Q: The target is the stage 0 sporulation protein A homolog from Eubacteriales: MRILIAEDDLANAKFLSKYLGKFGEVVVTKDGIEAVDAFVNALEYGEPFELCCLDIMMPKIDGYKALSSIRSAERKHGVSRMLRTKVIMTSALDEASFDSSVASDDYDDYICKPIDIMKFNEILKNLDII

The starting design is a 70-residue minibinder: SDPDEQYRFLKKHLPLREANRLRTLIIRIIISKEDRERKMRILRDFLRKARAGEVDPKKDGRELIRRLAQ

The two are predicted to dock like this:
Amino acid sequence: MRILIAEDDLANAKFLSKYLGKFGEVVVTKDGIEAVDAFVNALEYGEPFELCCLDIMMPKIDGYKALSSIRSAERKHGVSRMLRTKVIMTSALDEASFDSSVASDDYDDYICKPIDIMKFNEILKNLDII
Amino acid sequence: SDPDEQYRFLKKHLPLREANRLRTLIIRIIISKEDRERKMRILRDFLRKARAGEVDPKKDGRELIRRLAQ
Repeated sequence: MRILIAEDDLANAKFLSKYLGKFGEVVVTKDGIEAVDAFVNALEYGEPFELCCLDIMMPKIDGYKALSSIRSAERKHGVSRMLRTKVIMTSALDEASFDSSVASDDYDDYICKPIDIMKFNEILKNLDII
Repeated sequence: SDPDEQYRFLKKHLPLREANRLRTLIIRIIISKEDRERKMRILRDFLRKARAGEVDPKKDGRELIRRLAQ
């Protein structure tokens, strides 16, 4: 299983990489442009990611723009909703900023930082990652 | 049209590791310019046999994956 982590906070990237490394190969990127580039390159090489953890607040382009680009790349290559990469959005913002008013069909779940391992595992199980 | 239904059906009957491998192979078929028709026929034939009870995805899924990987 191949996992993409897009996170500009070193401590969070390290935590996610260590935890998710138990389940597969982890690729870490530090901004939205790197995340999209890594995703598209892997897809075109025929080694798509199974899971992507996308931080909303990243340098260059934010997580929502990166997600839109990722989903656009999947559609361009004919990858359907059933086959698409599972995307979990991560956020350090207040719950009010991530209230359901920003709900989108483009991501599969979200989790607030600091990441609760029990809640993260439930999300991963519900998405058939683990 | 059919890759979604095919994956949805087989995913339910495969171990998670094999389901993930199958997803990657199906995506390669969708993106690949070579052997797309041959590999799609292999996948459709397996699905038809699985629905008819002629093959067991739990036992025969590794052979399907091996064929699609060639």

Where do they meet?

A: The binder's second helix lies across target residues L43, G46 to E50, H77 to V79 and L83, many of them in loops. Its first helix reaches the target's S80, M82, L83 and D128. All structures and binding changes here are computed predictions, not observations.

Q: The first step is S32->F. Should it be considered a predicted gain-of-binding variant?

A: Yes, it is predicted to gain binding. Binder S32 sits in a loop without a lasting target contact, whereas phenylalanine rests against the target's Y45 and G46. The ring probably helps by covering surface that serine cannot reach. This variant becomes the running best.

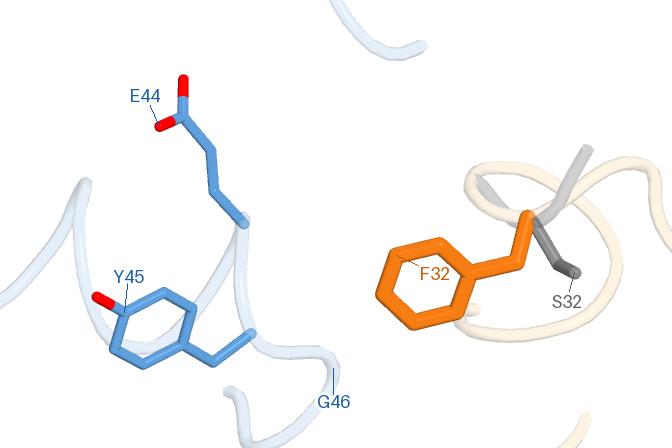
S32->F, with the old side chain in gray, the new one in orange and target residues E44, Y45 and G46 in blue. Only one of the repeated predictions is pictured each time, with dashes for its possible hydrogen bonds; the text follows the consensus of the predictions, so the two can differ.

Q: Does L47->V strengthen the modelled binding?

A: Yes, modelled binding strengthens, and the replacement is carried forward. Neither side chain at this position in the binder's third helix keeps in contact with the target, and binder K11 loses its salt bridge to target D128. The contacts don't explain the gain.

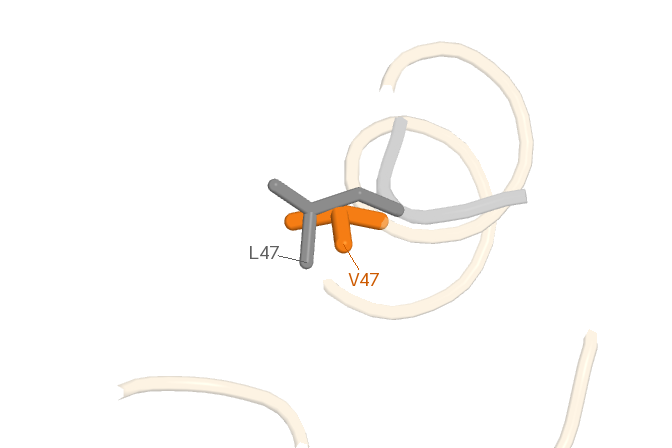
L47->V, with no target residue near enough to be drawn.

Q: Would swapping the running best for the I31->R variant improve our hit?

A: No, a large setback is predicted. I31, in the binder's second helix, lies against target L43 and H77. Arginine still touches H77 but trades the L43 packing for a hydrogen bond to that residue's backbone. This spot seems to suit a compact hydrophobic group better than a long, charged one, so I31 stays.

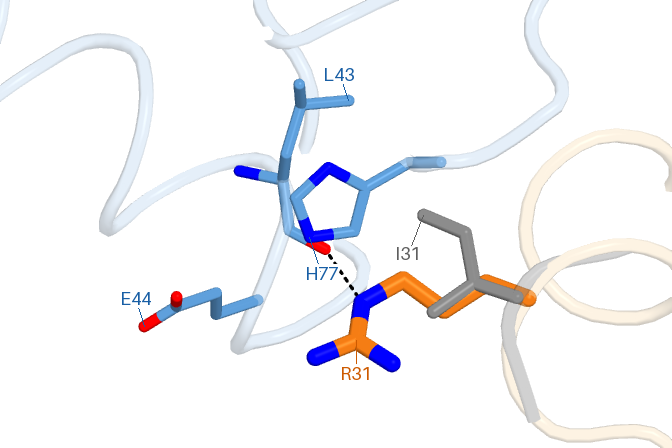
I31->R beside target L43, E44 and H77.

Q: After L16->M and I27->E together, how well is this binder expected to bind?

A: Probably far less well than before, so neither is kept. In the binder's second helix, L16 touches target D128 and I130, while I27 nestles among target P48, V79 and L83. The variant cannot be placed reliably, leaving its contacts unknown. A charge in that hydrophobic patch is a plausible cause, but this step doesn't separate the two replacements.

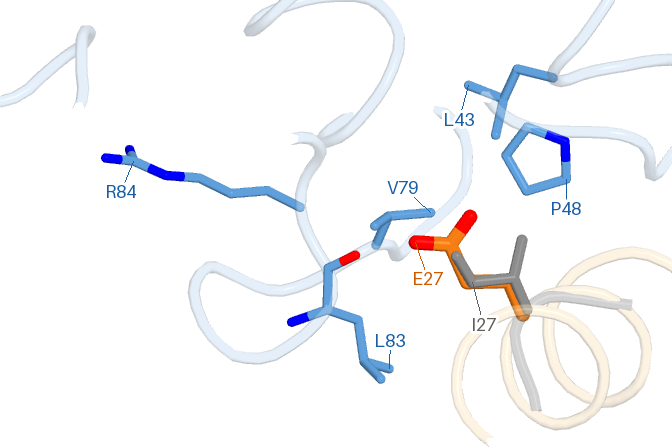
I27->E laid onto the earlier design's pose, with target L43, P48, V79, L83 and R84.

Q: I'm thinking about R28->Y for the binder. Worth it?

A: Probably not; binding is predicted to fall sharply. From the second helix, R28 leans on target G46, hydrogen-bonds to its backbone and forms a salt bridge with target E47. Tyrosine retains only the packing, and binder F32 also loses touch with G46. The missing polar bonds likely account for much of the fall. R28 stays.

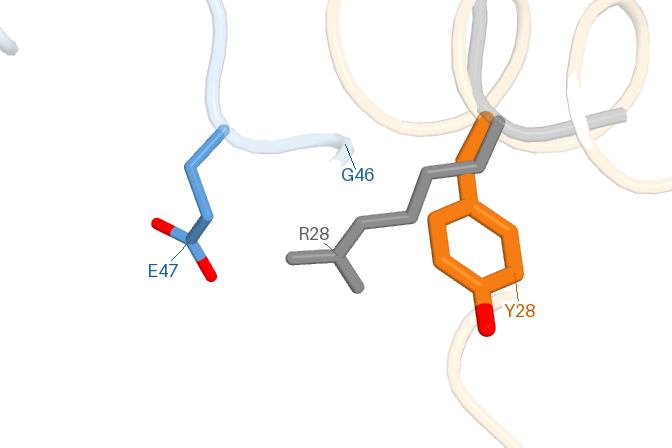
R28->Y beside target G46 and E47.

Q: Is N20->H with K33->P expected to be affinity-enhancing or affinity-reducing?

A: Expected to be enhancing, and both join the running best. N20, in the binder's second helix, only grazes target M1 and E50. Histidine settles against those two and target I129, and hydrogen-bonds to the target backbone at D128 and I129. Binder K11 also regains its salt bridge to D128. Binder loop position 33 has no stable target contact either way. Histidine offers the more visible explanation, but proline could help by stiffening the loop, and neither is tested alone.

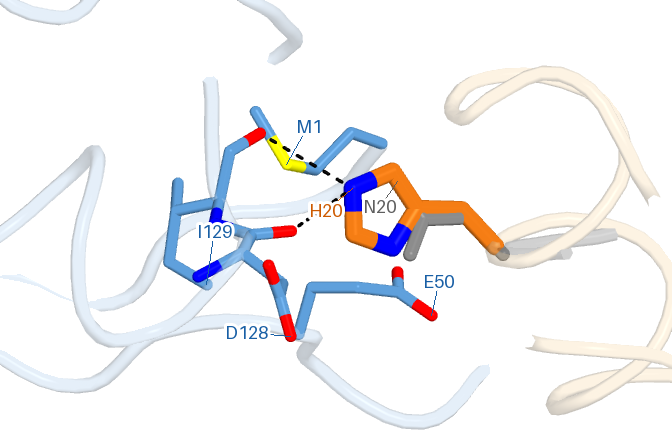
N20->H among target M1, E50, D128 and I129.

Q: Should I27->T with R28->Y be considered a predicted gain-of-binding variant?

A: No, it is predicted to lose binding heavily, and is set aside. No trustworthy pose emerges to show the new contacts. Threonine is smaller and more polar than the isoleucine that meets target P48, V79 and L83, and tyrosine cannot replace arginine's salt bridge to target E47. Since R28->Y alone is already very costly, threonine's share is unclear.

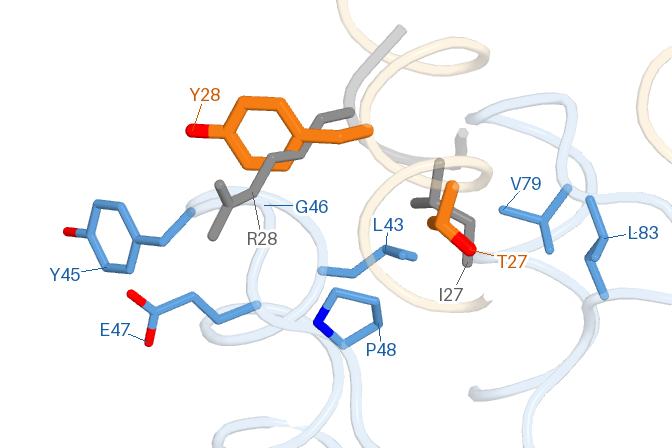
I27->T and R28->Y with target L43, Y45, G46, E47, P48, V79 and L83.

Q: Does R8->S strengthen the computed binding?

A: No, computed binding stays about the same, and R8 remains. Both side chains touch target M82 from the binder's first helix, suggesting that this contact needs neither arginine's length nor its charge.

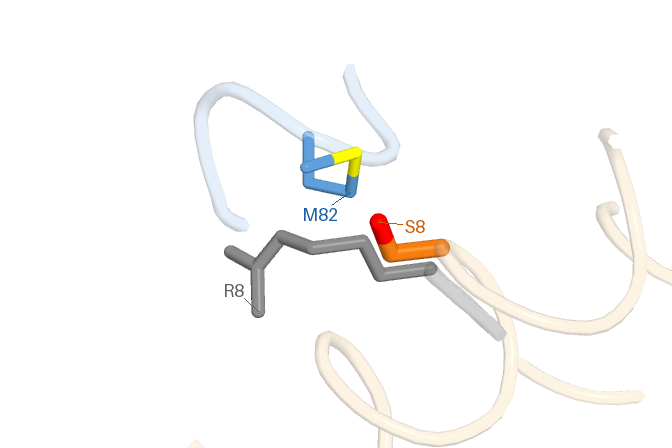
R8->S beside target M82.

Q: Would swapping the running best for a variant with H20->Y and R23->N improve our hit?

A: No, the prediction is a major setback, so both second-helix residues stay. Tyrosine still meets target M1 and E50, but lacks histidine's packing against target I129 and its backbone hydrogen bonds. Binder R23 forms a salt bridge with target E50 and hydrogen-bonds to target T85 and the backbone of F49 and L83. The shorter, neutral asparagine keeps only the bond and packing at L83. Either loss could matter, and this step cannot apportion them.

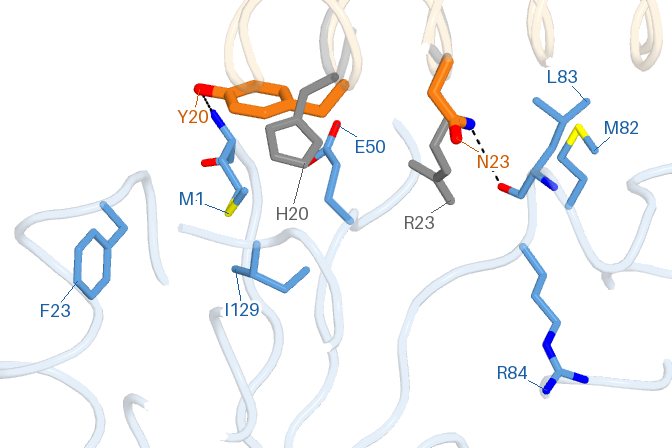
H20->Y and R23->N with target M1, F23, E50, M82, L83, R84 and I129.

Q: After I30->N, how well is the binder predicted to bind?

A: Probably less well than before, so I30 stays. This second-helix isoleucine rests on target G78, and asparagine replaces that packing with a hydrogen bond to the glycine's backbone. A polar group must shed water to form such a bond, which may make it a poor trade for nonpolar cover.

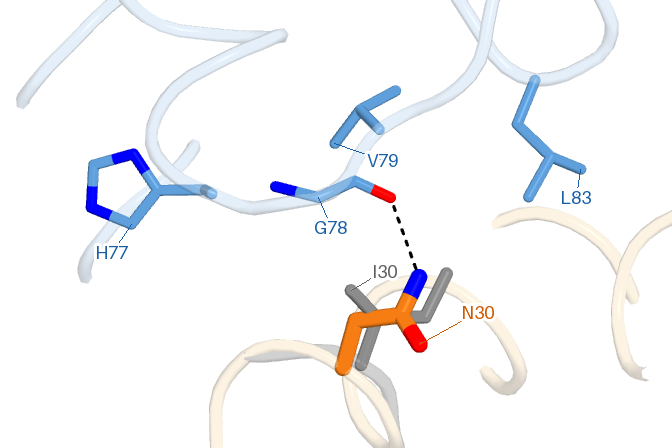
I30->N near target H77, G78, V79 and L83.

Q: I'm thinking about I27->F. Is that worthwhile?

A: Probably not; binding is predicted to fall. The ring keeps target P48 and V79 and reaches L43 and G46, but gives up L83. Meanwhile, binder T24 loses contact with P48, and binder I31 with L43. The extra bulk appears to displace its neighbours, so being hydrophobic is not enough here. I27 is retained.

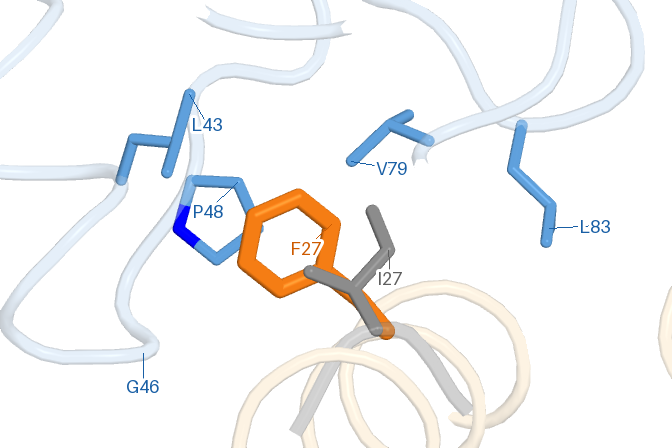
I27->F among target L43, G46, P48, V79 and L83.

Q: Is S1->N expected to enhance or reduce affinity?

A: Expected to do neither. Serine at the binder's N-terminus has no persistent target contact, and asparagine merely brushes target S80, probably too lightly to matter. The running best is unchanged.

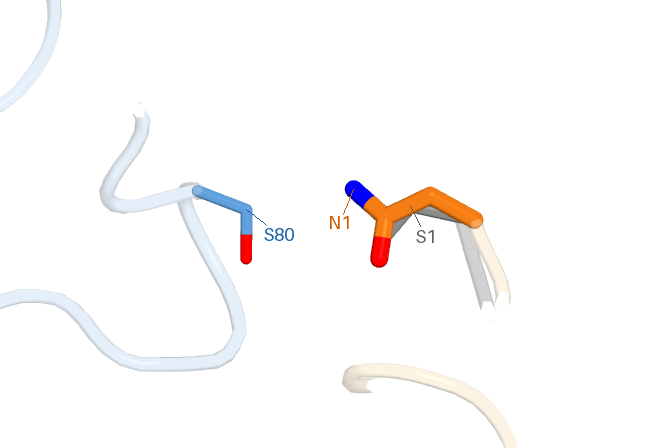
S1->N near target S80.

Q: Should L22->G with F32->K count as a predicted gain-of-binding variant?

A: No, the predicted effect is neutral, and neither is adopted. Position 22, in the binder's second helix, makes no sustained target contact before or after. Lysine at 32 exchanges the ring's packing on target Y45 and G46 for a hydrogen bond to the Y45 backbone. Elsewhere, binder R21 gains a salt bridge to target E47, while binder R8 and I31 lose contact with target M82 and L43, respectively. These gains and losses may cancel.

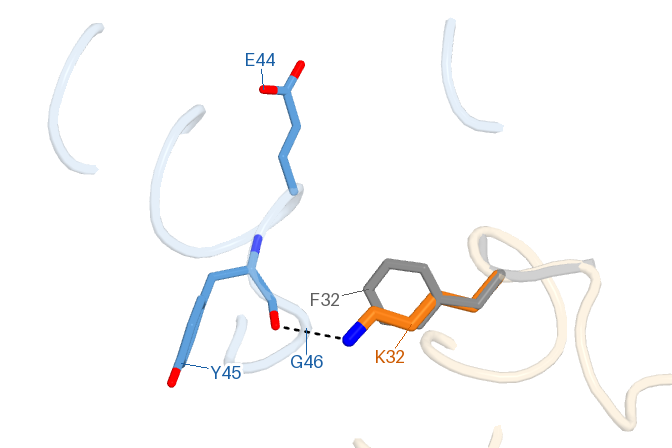
F32->K beside target E44, Y45 and G46.

Q: After T24->V, how well is the binder expected to bind?

A: Probably about as well as before. Threonine and valine have similar branched shapes, and both sit against target P48 from the second helix. The hydroxyl seems dispensable, but T24 stays.

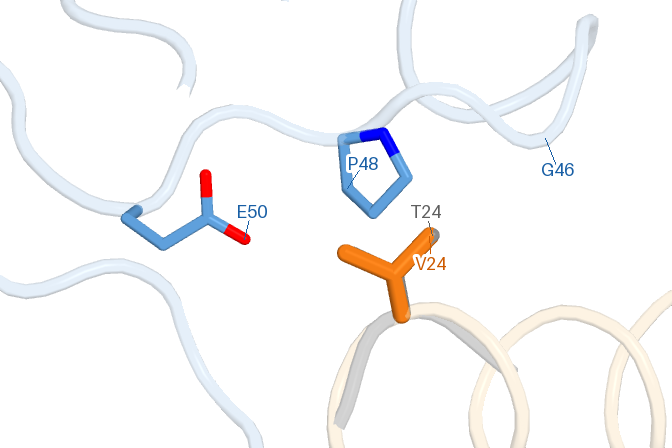
T24->V with target G46, P48 and E50.

Q: Would swapping the running best for the I26->V variant be an improvement?

A: No, it's predicted to be a lateral change, so I26 remains. The smaller valine still reaches target L83 from the second helix, which apparently suffices. Binder K11 loses its salt bridge to target D128 at no evident cost.

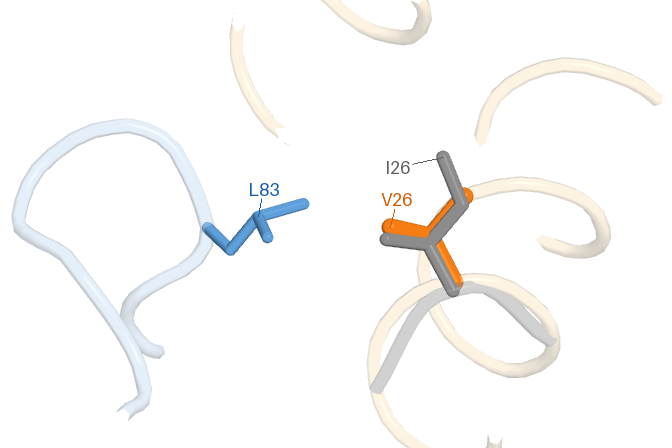
I26->V beside target L83.

Q: After R28->I, how well is the binder predicted to bind?

A: Probably less well than before, and R28 is kept. Isoleucine touches target G46 but offers neither the hydrogen bond to its backbone nor the salt bridge to target E47. Tyrosine loses the same bonds, supporting the inference that arginine's charged tip matters here.

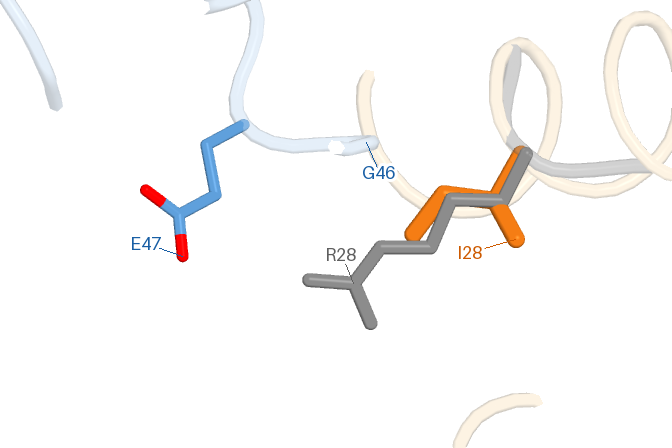
R28->I beside target G46 and E47.

Q: I'm thinking about I26->F. Worth it?

A: Probably not; weaker binding is predicted, so I26 stays. Phenylalanine maintains the contact with target L83, but neighbouring binder I27 loses its own. A new hydrogen bond from binder H20 to target E50 apparently doesn't compensate. Since valine is tolerated, the ring's bulk is the likely problem.

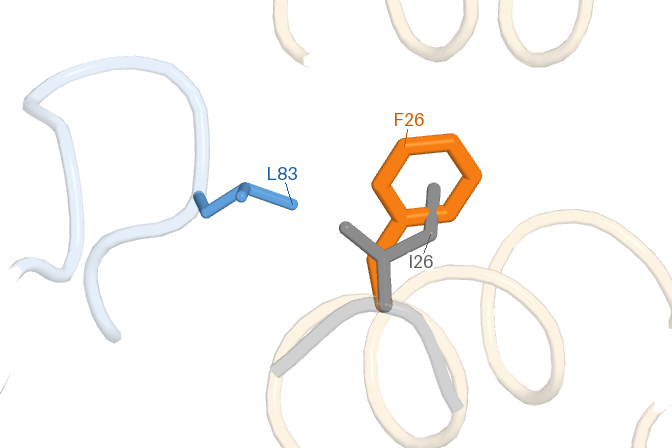
I26->F beside target L83.

Q: Is R8->V expected to be affinity-enhancing or affinity-reducing?

A: Expected to be neither, and it isn't carried forward. Valine touches target M82 as arginine does, although binder Y7 loses its contact there. Together with the serine result, this suggests a permissive position.

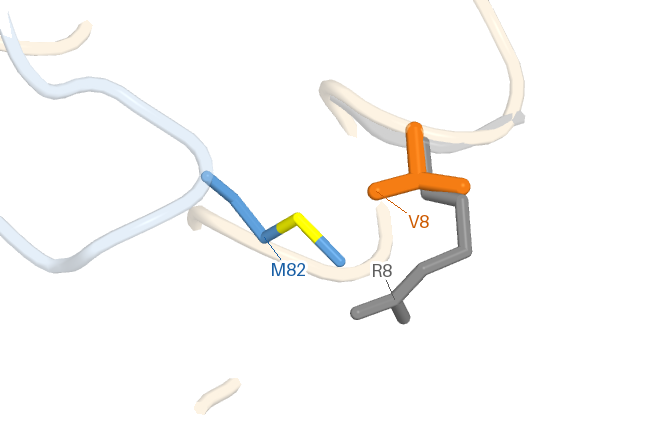
R8->V beside target M82.

Q: Which design comes out best overall?

A: The one carrying S32->F, L47->V, N20->H and K33->P. It is predicted to bind far better than the start, with a confidently modelled interface.

Its sequence is: SDPDEQYRFLKKHLPLREAHRLRTLIIRIIIFPEDRERKMRILRDFVRKARAGEVDPKKDGRELIRRLAQ

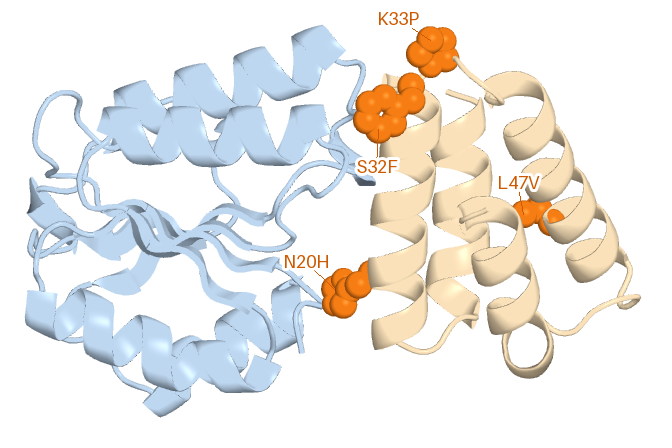
The whole final complex, with the target in pale blue, the binder in pale orange and the side chains that differ from the start as orange spheres.

Q: What does this target want from a binder?

A: The predictions favor a second helix with compact hydrophobic side chains: binder I26 on target L83, I27 among target P48, V79 and L83, I30 on target G78, and I31 against target L43 and H77. A phenylalanine at binder position 32 extends that surface to target Y45 and G46.

Alongside, they favor side chains that bond to the target's loop backbone and acidic residues. The clearest case is binder R28 with target G46 and E47. Binder R23, around target E50, and H20, at the backbone of target D128 and I129, fit the pattern, though their evidence comes from paired replacements. Valine is favored at binder position 47 for unclear reasons, while positions 1, 8 and 24 tolerate the replacements tried.

On the binder, the predictions argue against bulky rings at 26 and 27, polar or charged replacements at 30 and 31 and probably 27, and giving up the arginine at 28.